# Editing a nanobody against a Kiloniella Rap1a protein

The target is a Rap1a immunity protein domain-containing protein from Kiloniella, possibly a single domain of it.

Target sequence: MFRIFIFGFLLFTSSNSFAGQQLTNKELAQLCNSEDRWYGGLCNGYITGTVESLLEMREQGLIAEAFCFPANTQRGQYIDLIRQSFANKAETQSAFENIVLTLREKYPCE

Starting nanobody: DVQLQASGGGSVQAGGSLRLSCVASQNISRAFLGGWYRQVPGSQRERVALIFRDLTNYAGSVEGRFTISRDNAKNSIYLQMNNLKPEDSAVYYCRAESDGSYWGQGTQVTVSS

Modelled complex:
Amino acid sequence: MFRIFIFGFLLFTSSNSFAGQQLTNKELAQLCNSEDRWYGGLCNGYITGTVESLLEMREQGLIAEAFCFPANTQRGQYIDLIRQSFANKAETQSAFENIVLTLREKYPCE
Amino acid sequence: DVQLQASGGGSVQAGGSLRLSCVASQNISRAFLGGWYRQVPGSQRERVALIFRDLTNYAGSVEGRFTISRDNAKNSIYLQMNNLKPEDSAVYYCRAESDGSYWGQGTQVTVSS
């Protein structure tokens, strides 16, 4: 009498445990709108980390250009732009998507 | 309107442990910003611990001794306080930020020498 144990890999057991869930616009807005310096640091860190990663991946040829900063654009300028962007965005949209779309609208490539 | 109920305070000898709980009256989602603060009479409230997802921040005086955690299914945040010192005696308040900022009523912690 053969008992075949088929260990079917459940679709939801492998892929989501190592990456976690993406930050939502609601979560980023909560961080950015808090008066606490630690939460404000998380907000600024997420925005700058996202932007700098995209710029480096573009420099390495790994992705196409998503937006094009004018010369001498400062970190504070795009942080402030993103911090002001939440009022017109869906709360369930990813924070990454909001950042990319907001920067592309403000800083289009030719 | 969110209401927060803090509990778990009490009296303990130095070196002892307590676990504080804070339960929200409604689901405030995993997007809320949770924290614990404490106040001694005549002083301002001071931050003890903050949490966002699995990221935490502690006051230097409690780091390594206190652990903040959350349980979204129970709408709760916790503070595990180990190796308590007389200097930890205070009223402890939980806080949640979501659509607004909400405070619990506080729970007294008293640590005897």
């Amino acid at each position: 009498m053969f008992r075949i144990f088929i260990f079917g890999f459940l679709l939801f057991t492998s892929s989501n445990s190592f990456a976690g869930q993406q930050l939502t616009n609601k979560e980023l807005a909560q961080l950015c709108n808090s008066e606490d310096r630690w939460y404000g640091g998380l907000c600024n860190g997420y925005i700058t980390g996202t932007v700098e990663s995209l710029l480096e991946m573009r420099e390495q040829g790994l992705i196409a250009e998503a937006f094009c900063f004018p010369a001498n654009t400062q970190r504070g300028q795009y942080i402030d732009l993103i911090r002001q962007s939440f009022a017109n965005k869906a709360e369930t949209q990813s924070a990454f998507e909001n950042i990319v779309l907001t920067l592309r609208e403000k800083y289009p490539c030719e | 309107d969110v209401q927060l109920q803090a509990s778990g305070g009490g009296s303990v000898q130095a070196g002892g442990s307590l676990r504080l709980s804070c339960v929200a009256s409604q689901n405030i989602s995993r997007a809320f910003l949770g924290g614990w603060y404490r106040q001694v009479p005549g002083s301002q409230r001071e931050r003890v611990a903050l949490i966002f997802r699995d990221l935490t921040n502690y006051a230097g005086s409690v780091e390594g001794r206190f652990t903040i955690s959350r349980d979204n299914a129970k709408n709760s945040i916790y503070l595990q306080m180990n190796n308590l010192k007389p200097e930890d005696s205070a009223v402890y308040y939980c806080r949640a930020e979501s659509d607004g900022s909400y405070w619990g009523q506080g729970t007294q912690v008293t640590v005897s020498s």

The site combines a loop around target Gln21 to Thr24, helical residues including Lys26, Glu27, Gln30 and Leu31, a loop carrying Ser34 and Asp36, and a hydrophobic helical patch of Trp38, Tyr39 and Leu42. The nanobody binder meets it mainly through CDR1 and CDR2. Numbering is sequential along each chain, not by an antibody scheme.

All structures and effects of edits are inferred from computer predictions, not measured. Each mutant is built on and compared with the best design so far, which changes only when edits are carried forward.

## Leu50Thr and Arg53Lys

What follows from a small polar residue and a different positive side chain in CDR2?

Result: Predicted binding is much weaker. Binder Thr50 still packs against target Trp38 and Tyr39. Lys53 keeps the salt bridge to target Glu27 but loses arginine's hydrogen bonds to the backbone of target Gln21 and Gln22, and its packing on Leu23. Charge alone may not replace arginine's branched hydrogen-bonding tip, though either edit could be responsible.

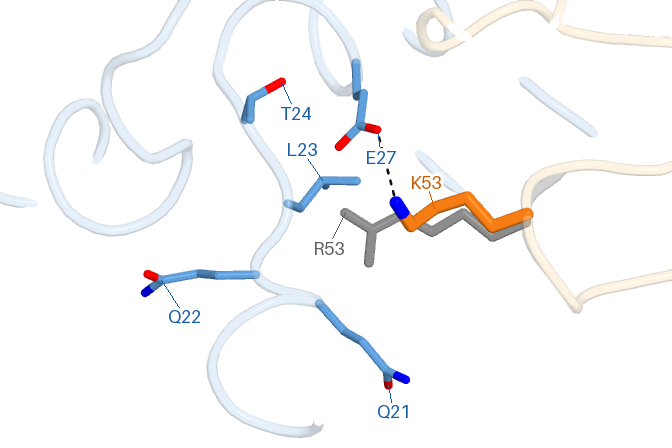
Arg53Lys near target Gln21, Gln22, Leu23 and Glu27, with the old side chain gray, the new one orange and target residues blue. Dashes in these pictures mark polar contacts in a single prediction; only those that persist from model to model count as bonds in the text.

## Gly34Met

How does CDR1 respond when a glycine gains a side chain?

Result: The edit is predicted to be beneficial and is carried forward. Binder position 34 keeps its backbone hydrogen bond to target Tyr39, while binder Arg30 loses one to target Gln21. The contacts do not explain the gain, but methionine may steady the backbone or fill space within the nanobody.

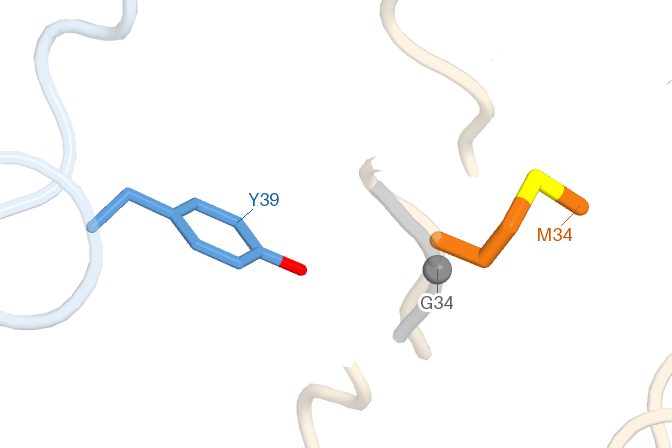
Gly34Met beside target Tyr39.

## Ile51Lys

What does a positive charge do at this hydrophobic CDR2 position?

Result: The effect is predicted to be neutral, so the edit is set aside. Both residues hydrogen-bond to target Tyr39 through their backbone, which may explain the tolerance. Binder Tyr37 gains a hydrogen bond to target Asp36 without evident benefit.

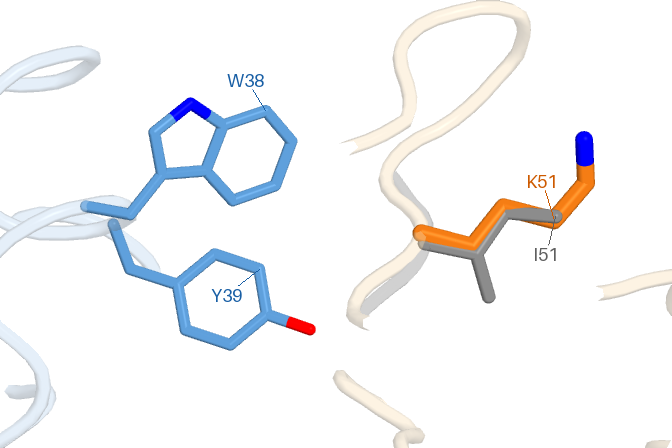
Ile51Lys near target Trp38 and Tyr39.

## Arg53Tyr and Leu55Val

How does CDR2 fare with a ring at 53 and a shorter side chain at 55?

Result: The calculation strongly disfavors the pair. The mutant cannot be placed reliably on the target, so its contacts are unknown. Tyrosine cannot form binder Arg53's salt bridge to target Glu27, and valine has less reach than binder Leu55, which rests on target Trp38 and Leu42. Either could matter.

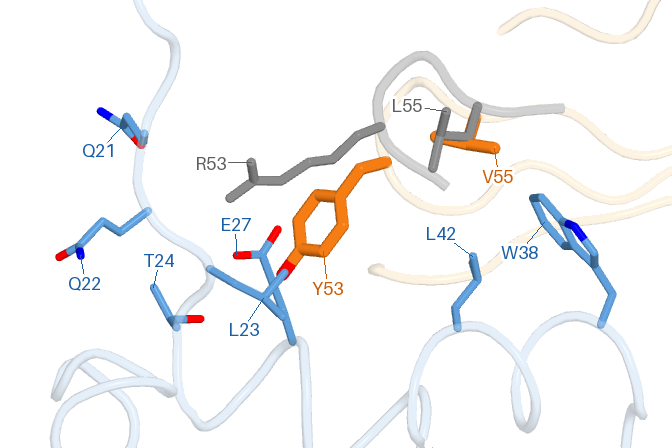
Arg53Tyr and Leu55Val laid onto the earlier design's pose, near target Leu23, Glu27, Trp38 and Leu42.

## Phe52Tyr and Asn57Thr

What happens with two conservative edits in CDR2?

Result: Together they are predicted to be highly deleterious. Binder Tyr52 keeps packing on target Leu31, Trp38 and Leu42 but loses Leu23 and Glu27, and binder Arg53 loses its bond to the target Gln22 backbone. Thr57 still meets target Trp38. The added hydroxyl at 52 may fit poorly in these largely nonpolar surroundings, although its effect is not isolated.

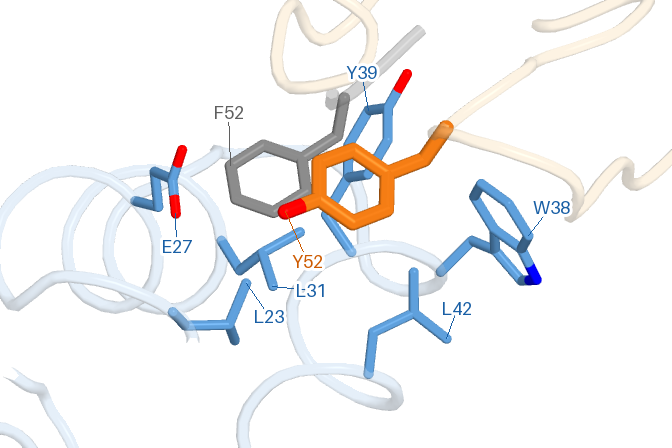
Phe52Tyr among target Leu23, Glu27, Leu31, Trp38, Tyr39 and Leu42.

## Leu50Arg and Arg53Ser

What if CDR2 carries its arginine at 50 instead of 53?

Result: Predicted binding falls sharply. Binder Arg50 forms a salt bridge with target Asp36 but leaves Tyr39, and Ser53 makes no lasting contact. Binder Leu33 also loses target Gln30 and Leu31, and binder Ile51 loses its backbone bond to target Tyr39. The new charge pair apparently cannot offset these losses.

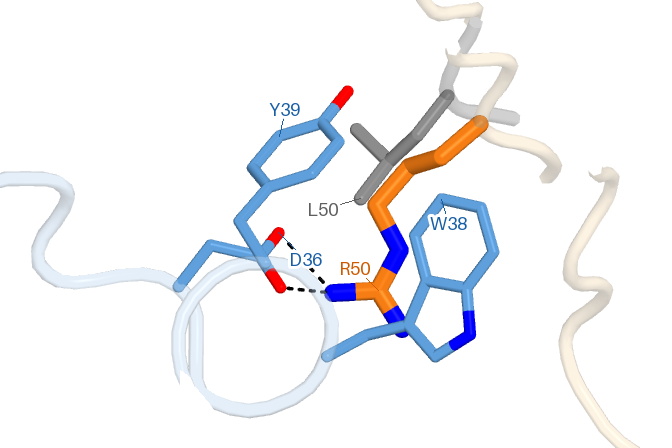
Leu50Arg near target Asp36, Trp38 and Tyr39.

## Asn57Gly

What comes of removing this CDR2 side chain?

Result: Predicted binding is weaker. Binder Asn57 lay against target Trp38, which glycine only grazes. Binder Phe52 and Leu55 lose that tryptophan too, suggesting that asparagine helps hold the loop against the ring.

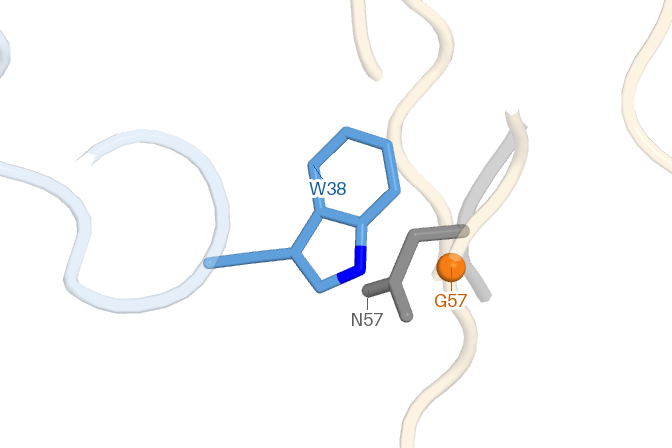
Asn57Gly beside target Trp38.

## Arg30Ser and Ala31Ile

How does CDR1 fare with one charge fewer and a larger hydrophobic neighbor?

Result: The calculation favors the pair, and both edits are carried forward. In the preceding design, binder Arg30 lies against target Lys26, bringing two positive charges together. Serine removes that pairing and keeps the backbone hydrogen bond to target Gln30. Binder Ile31, like alanine, only brushes target Gln30. Relief of repulsion is plausible, but neither edit is tested alone.

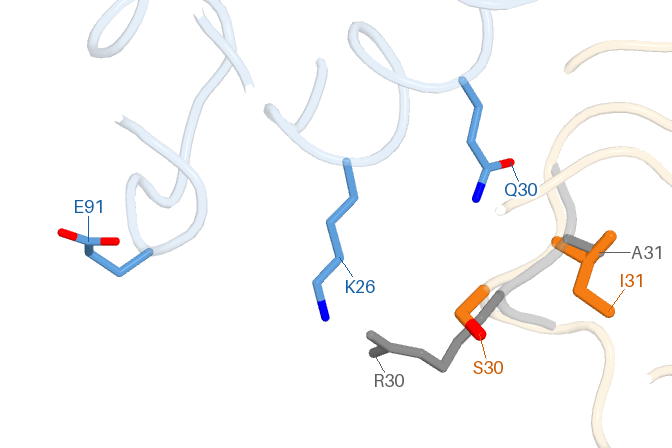
Arg30Ser and Ala31Ile near target Lys26, Gln30 and Glu91.

## Leu50Pro and Ile51Lys

What does the lysine at 51 do alongside a proline?

Result: Predicted binding is stronger, and both edits are carried forward. Binder Pro50 packs on target Trp38 and Tyr39 as leucine did, and Lys51 keeps the backbone bond to target Tyr39. Binder Phe52 and CDR3 Glu97 now pack on that tyrosine too, while framework Arg47 loses its salt bridge to target Asp36. The compact proline may let its neighbors close in. Lys51 alone was neutral in an earlier background, which points to proline or the combination.

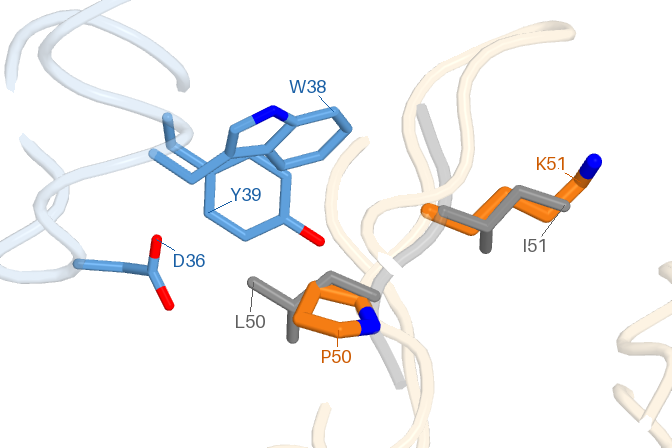
Leu50Pro and Ile51Lys near target Asp36, Trp38 and Tyr39.

## Phe52Glu and Leu55Gly

What happens when two hydrophobic CDR2 residues become an acid and a glycine?

Result: The mutant is heavily disfavored, and no dependable binding arrangement emerges. Binder Phe52 had spanned target Leu23, Glu27, Leu31, Trp38, Tyr39 and Leu42, with binder Leu55 also on Trp38. The edits remove that nonpolar cover and could put a negative charge near target Glu27.

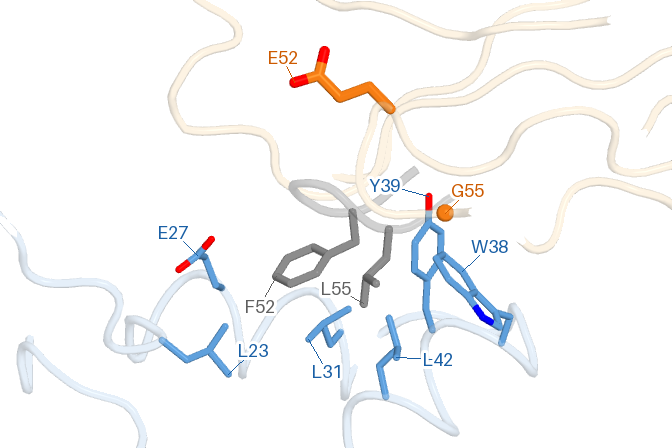
Phe52Glu and Leu55Gly laid onto the earlier design's pose, near target Leu23, Glu27, Leu31, Trp38, Tyr39 and Leu42.

## Leu33Phe and Asn57Gln

How do larger side chains of similar chemistry fare in CDR1 and CDR2?

Result: Predicted binding is far weaker. Binder Phe33 keeps leucine's packing on target Gln30, Leu31 and Tyr39, and Gln57 adds a hydrogen bond to target Trp38. Binder Arg47 and Arg95 gain salt bridges to target Asp36. However, binder Ser30 and Phe32 lose their backbone bonds to target Gln30, and binder Pro50 leaves target Tyr39. The extra bulk may shift the nanobody.

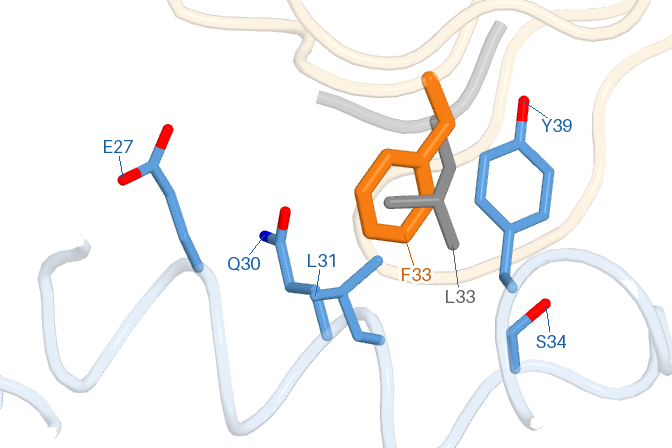
Leu33Phe near target Gln30, Leu31 and Tyr39.

## Phe32Leu and Pro50Ile

What follows when a ring in CDR1 and another in CDR2 become branched chains?

Result: The pair is predicted to be strongly deleterious. Binder Phe32 lay across target Lys26, Glu27 and Gln30 and made a backbone bond to Gln30, whereas leucine keeps only Glu27. Binder Ile50 retains target Trp38 and Tyr39, but binder Phe52 loses target Glu27 and Trp38. Packing appears to loosen in both loops.

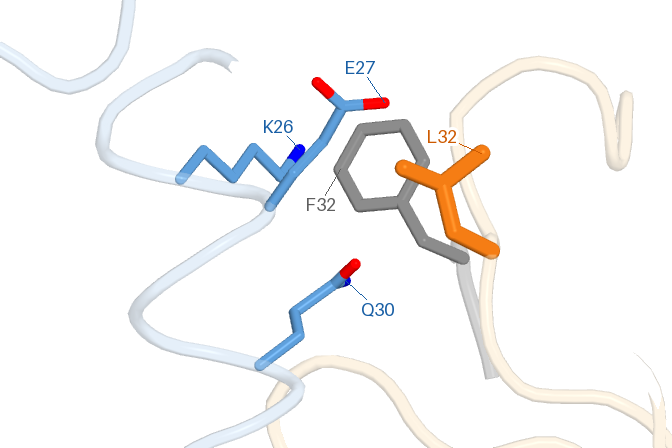
Phe32Leu near target Lys26, Glu27 and Gln30.

## Ser30Phe and Arg53Leu

What do hydrophobic residues do at these two polar positions?

Result: The calculation disfavors them. Binder Phe30 adds packing on target Lys26 and keeps its backbone bond to target Gln30. Binder Leu53 scarcely reaches target Leu23 and Glu27, giving up arginine's salt bridge and hydrogen bonds. That loss is the likelier cause, though the edits are not separated.

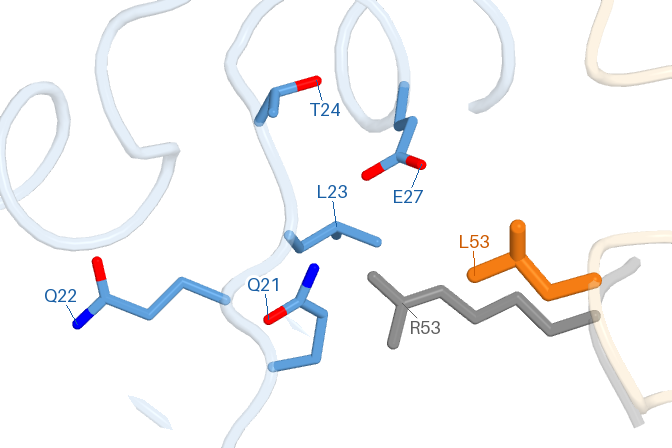
Arg53Leu near target Gln21, Gln22, Leu23 and Glu27.

## Phe32Leu

How does this CDR1 edit behave alone?

Result: Predicted binding is much weaker. Binder Leu32 again keeps only target Glu27, while binder Phe52 loses that residue and binder Arg53 loses target Leu23. The broad ring seems to cover the helix and support CDR2. This edit could by itself account for the earlier loss alongside Pro50Ile.

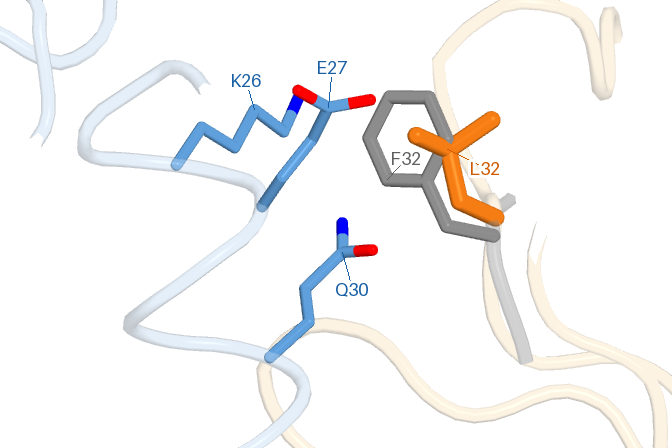
Phe32Leu alone, beside target Lys26, Glu27 and Gln30.

## Leu33Tyr and Pro50Val

What comes of a polar ring in CDR1 and a valine in CDR2?

Result: The calculation disfavors this mutant by a wide margin. Binder Tyr33 hydrogen-bonds to target Ser34 and keeps Tyr39, but leaves Gln30 and Leu31. Binder Glu97 loses both its bond to target Ser34 and its packing on Tyr39, so tyrosine may simply displace an existing partner. Binder Val50 keeps proline's contacts, and its share is unknown.

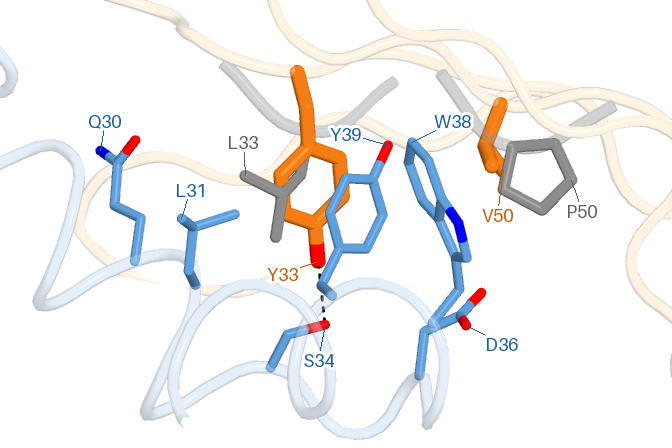
Leu33Tyr and Pro50Val near target Gln30, Leu31, Ser34, Trp38 and Tyr39.

## Lys51Tyr and Asn57Tyr

How does CDR2 respond to two tyrosines?

Result: A large drop in binding is predicted. Binder Tyr51 keeps the backbone bond to target Tyr39, and Tyr57 still packs on target Trp38. Binder Arg47 regains target Asp36, but binder Phe52 and Glu97 come off target Tyr39. The rings may shift the loop, though the contacts explain the size of the drop poorly.

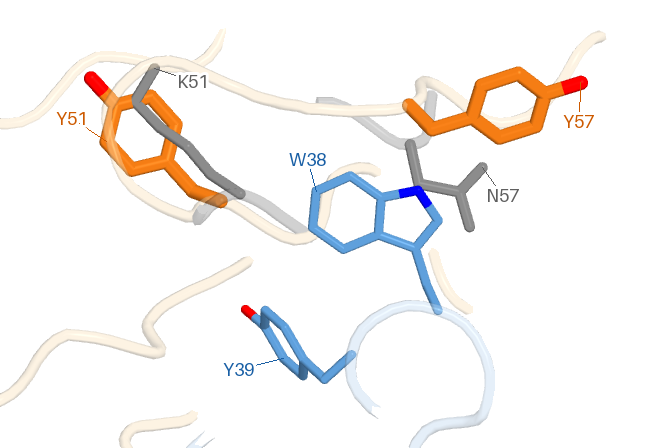
Lys51Tyr and Asn57Tyr near target Trp38 and Tyr39.

## The best design

The overall best carries Arg30Ser, Ala31Ile, Gly34Met, Leu50Pro and Ile51Lys. Its predicted binding is much stronger than the starting nanobody's, and its interface is modelled with confidence.

Final sequence: DVQLQASGGGSVQAGGSLRLSCVASQNISSIFLMGWYRQVPGSQRERVAPKFRDLTNYAGSVEGRFTISRDNAKNSIYLQMNNLKPEDSAVYYCRAESDGSYWGQGTQVTVSS

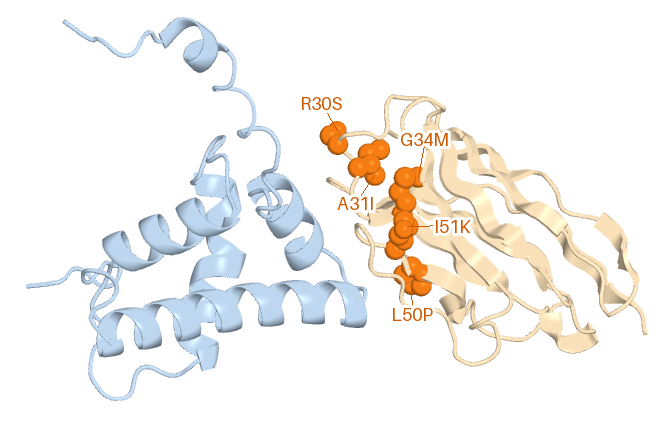
The final complex, with the target pale blue, the binder pale orange and side chains that differ from the start as orange spheres.

## What this target wants

The predictions favor close nonpolar packing around target Leu31, Trp38 and Tyr39, supplied by binder Leu33, Pro50, Phe52 and Leu55, with Asn57 against the tryptophan. They also favor the aromatic binder Phe32 across target Lys26, Glu27 and Gln30, and binder Arg53 reaching both target Glu27 and the Gln21–Gln22 backbone. Binder positions 30, 34 and 51 hydrogen-bond through their backbones, with serine, methionine and lysine in the best design. Binder Glu97 adds a bond to target Ser34.

The predictions argue against leucine at binder position 32 and glycine at 57. Less certainly, because the edits came in pairs, they discourage replacing binder Arg53, adding polarity at 52, adding rings at 33, or placing a positive charge near target Lys26. Salt bridges to target Asp36 appear in several disfavored mutants, so the predictions give no reason to trade central packing for them.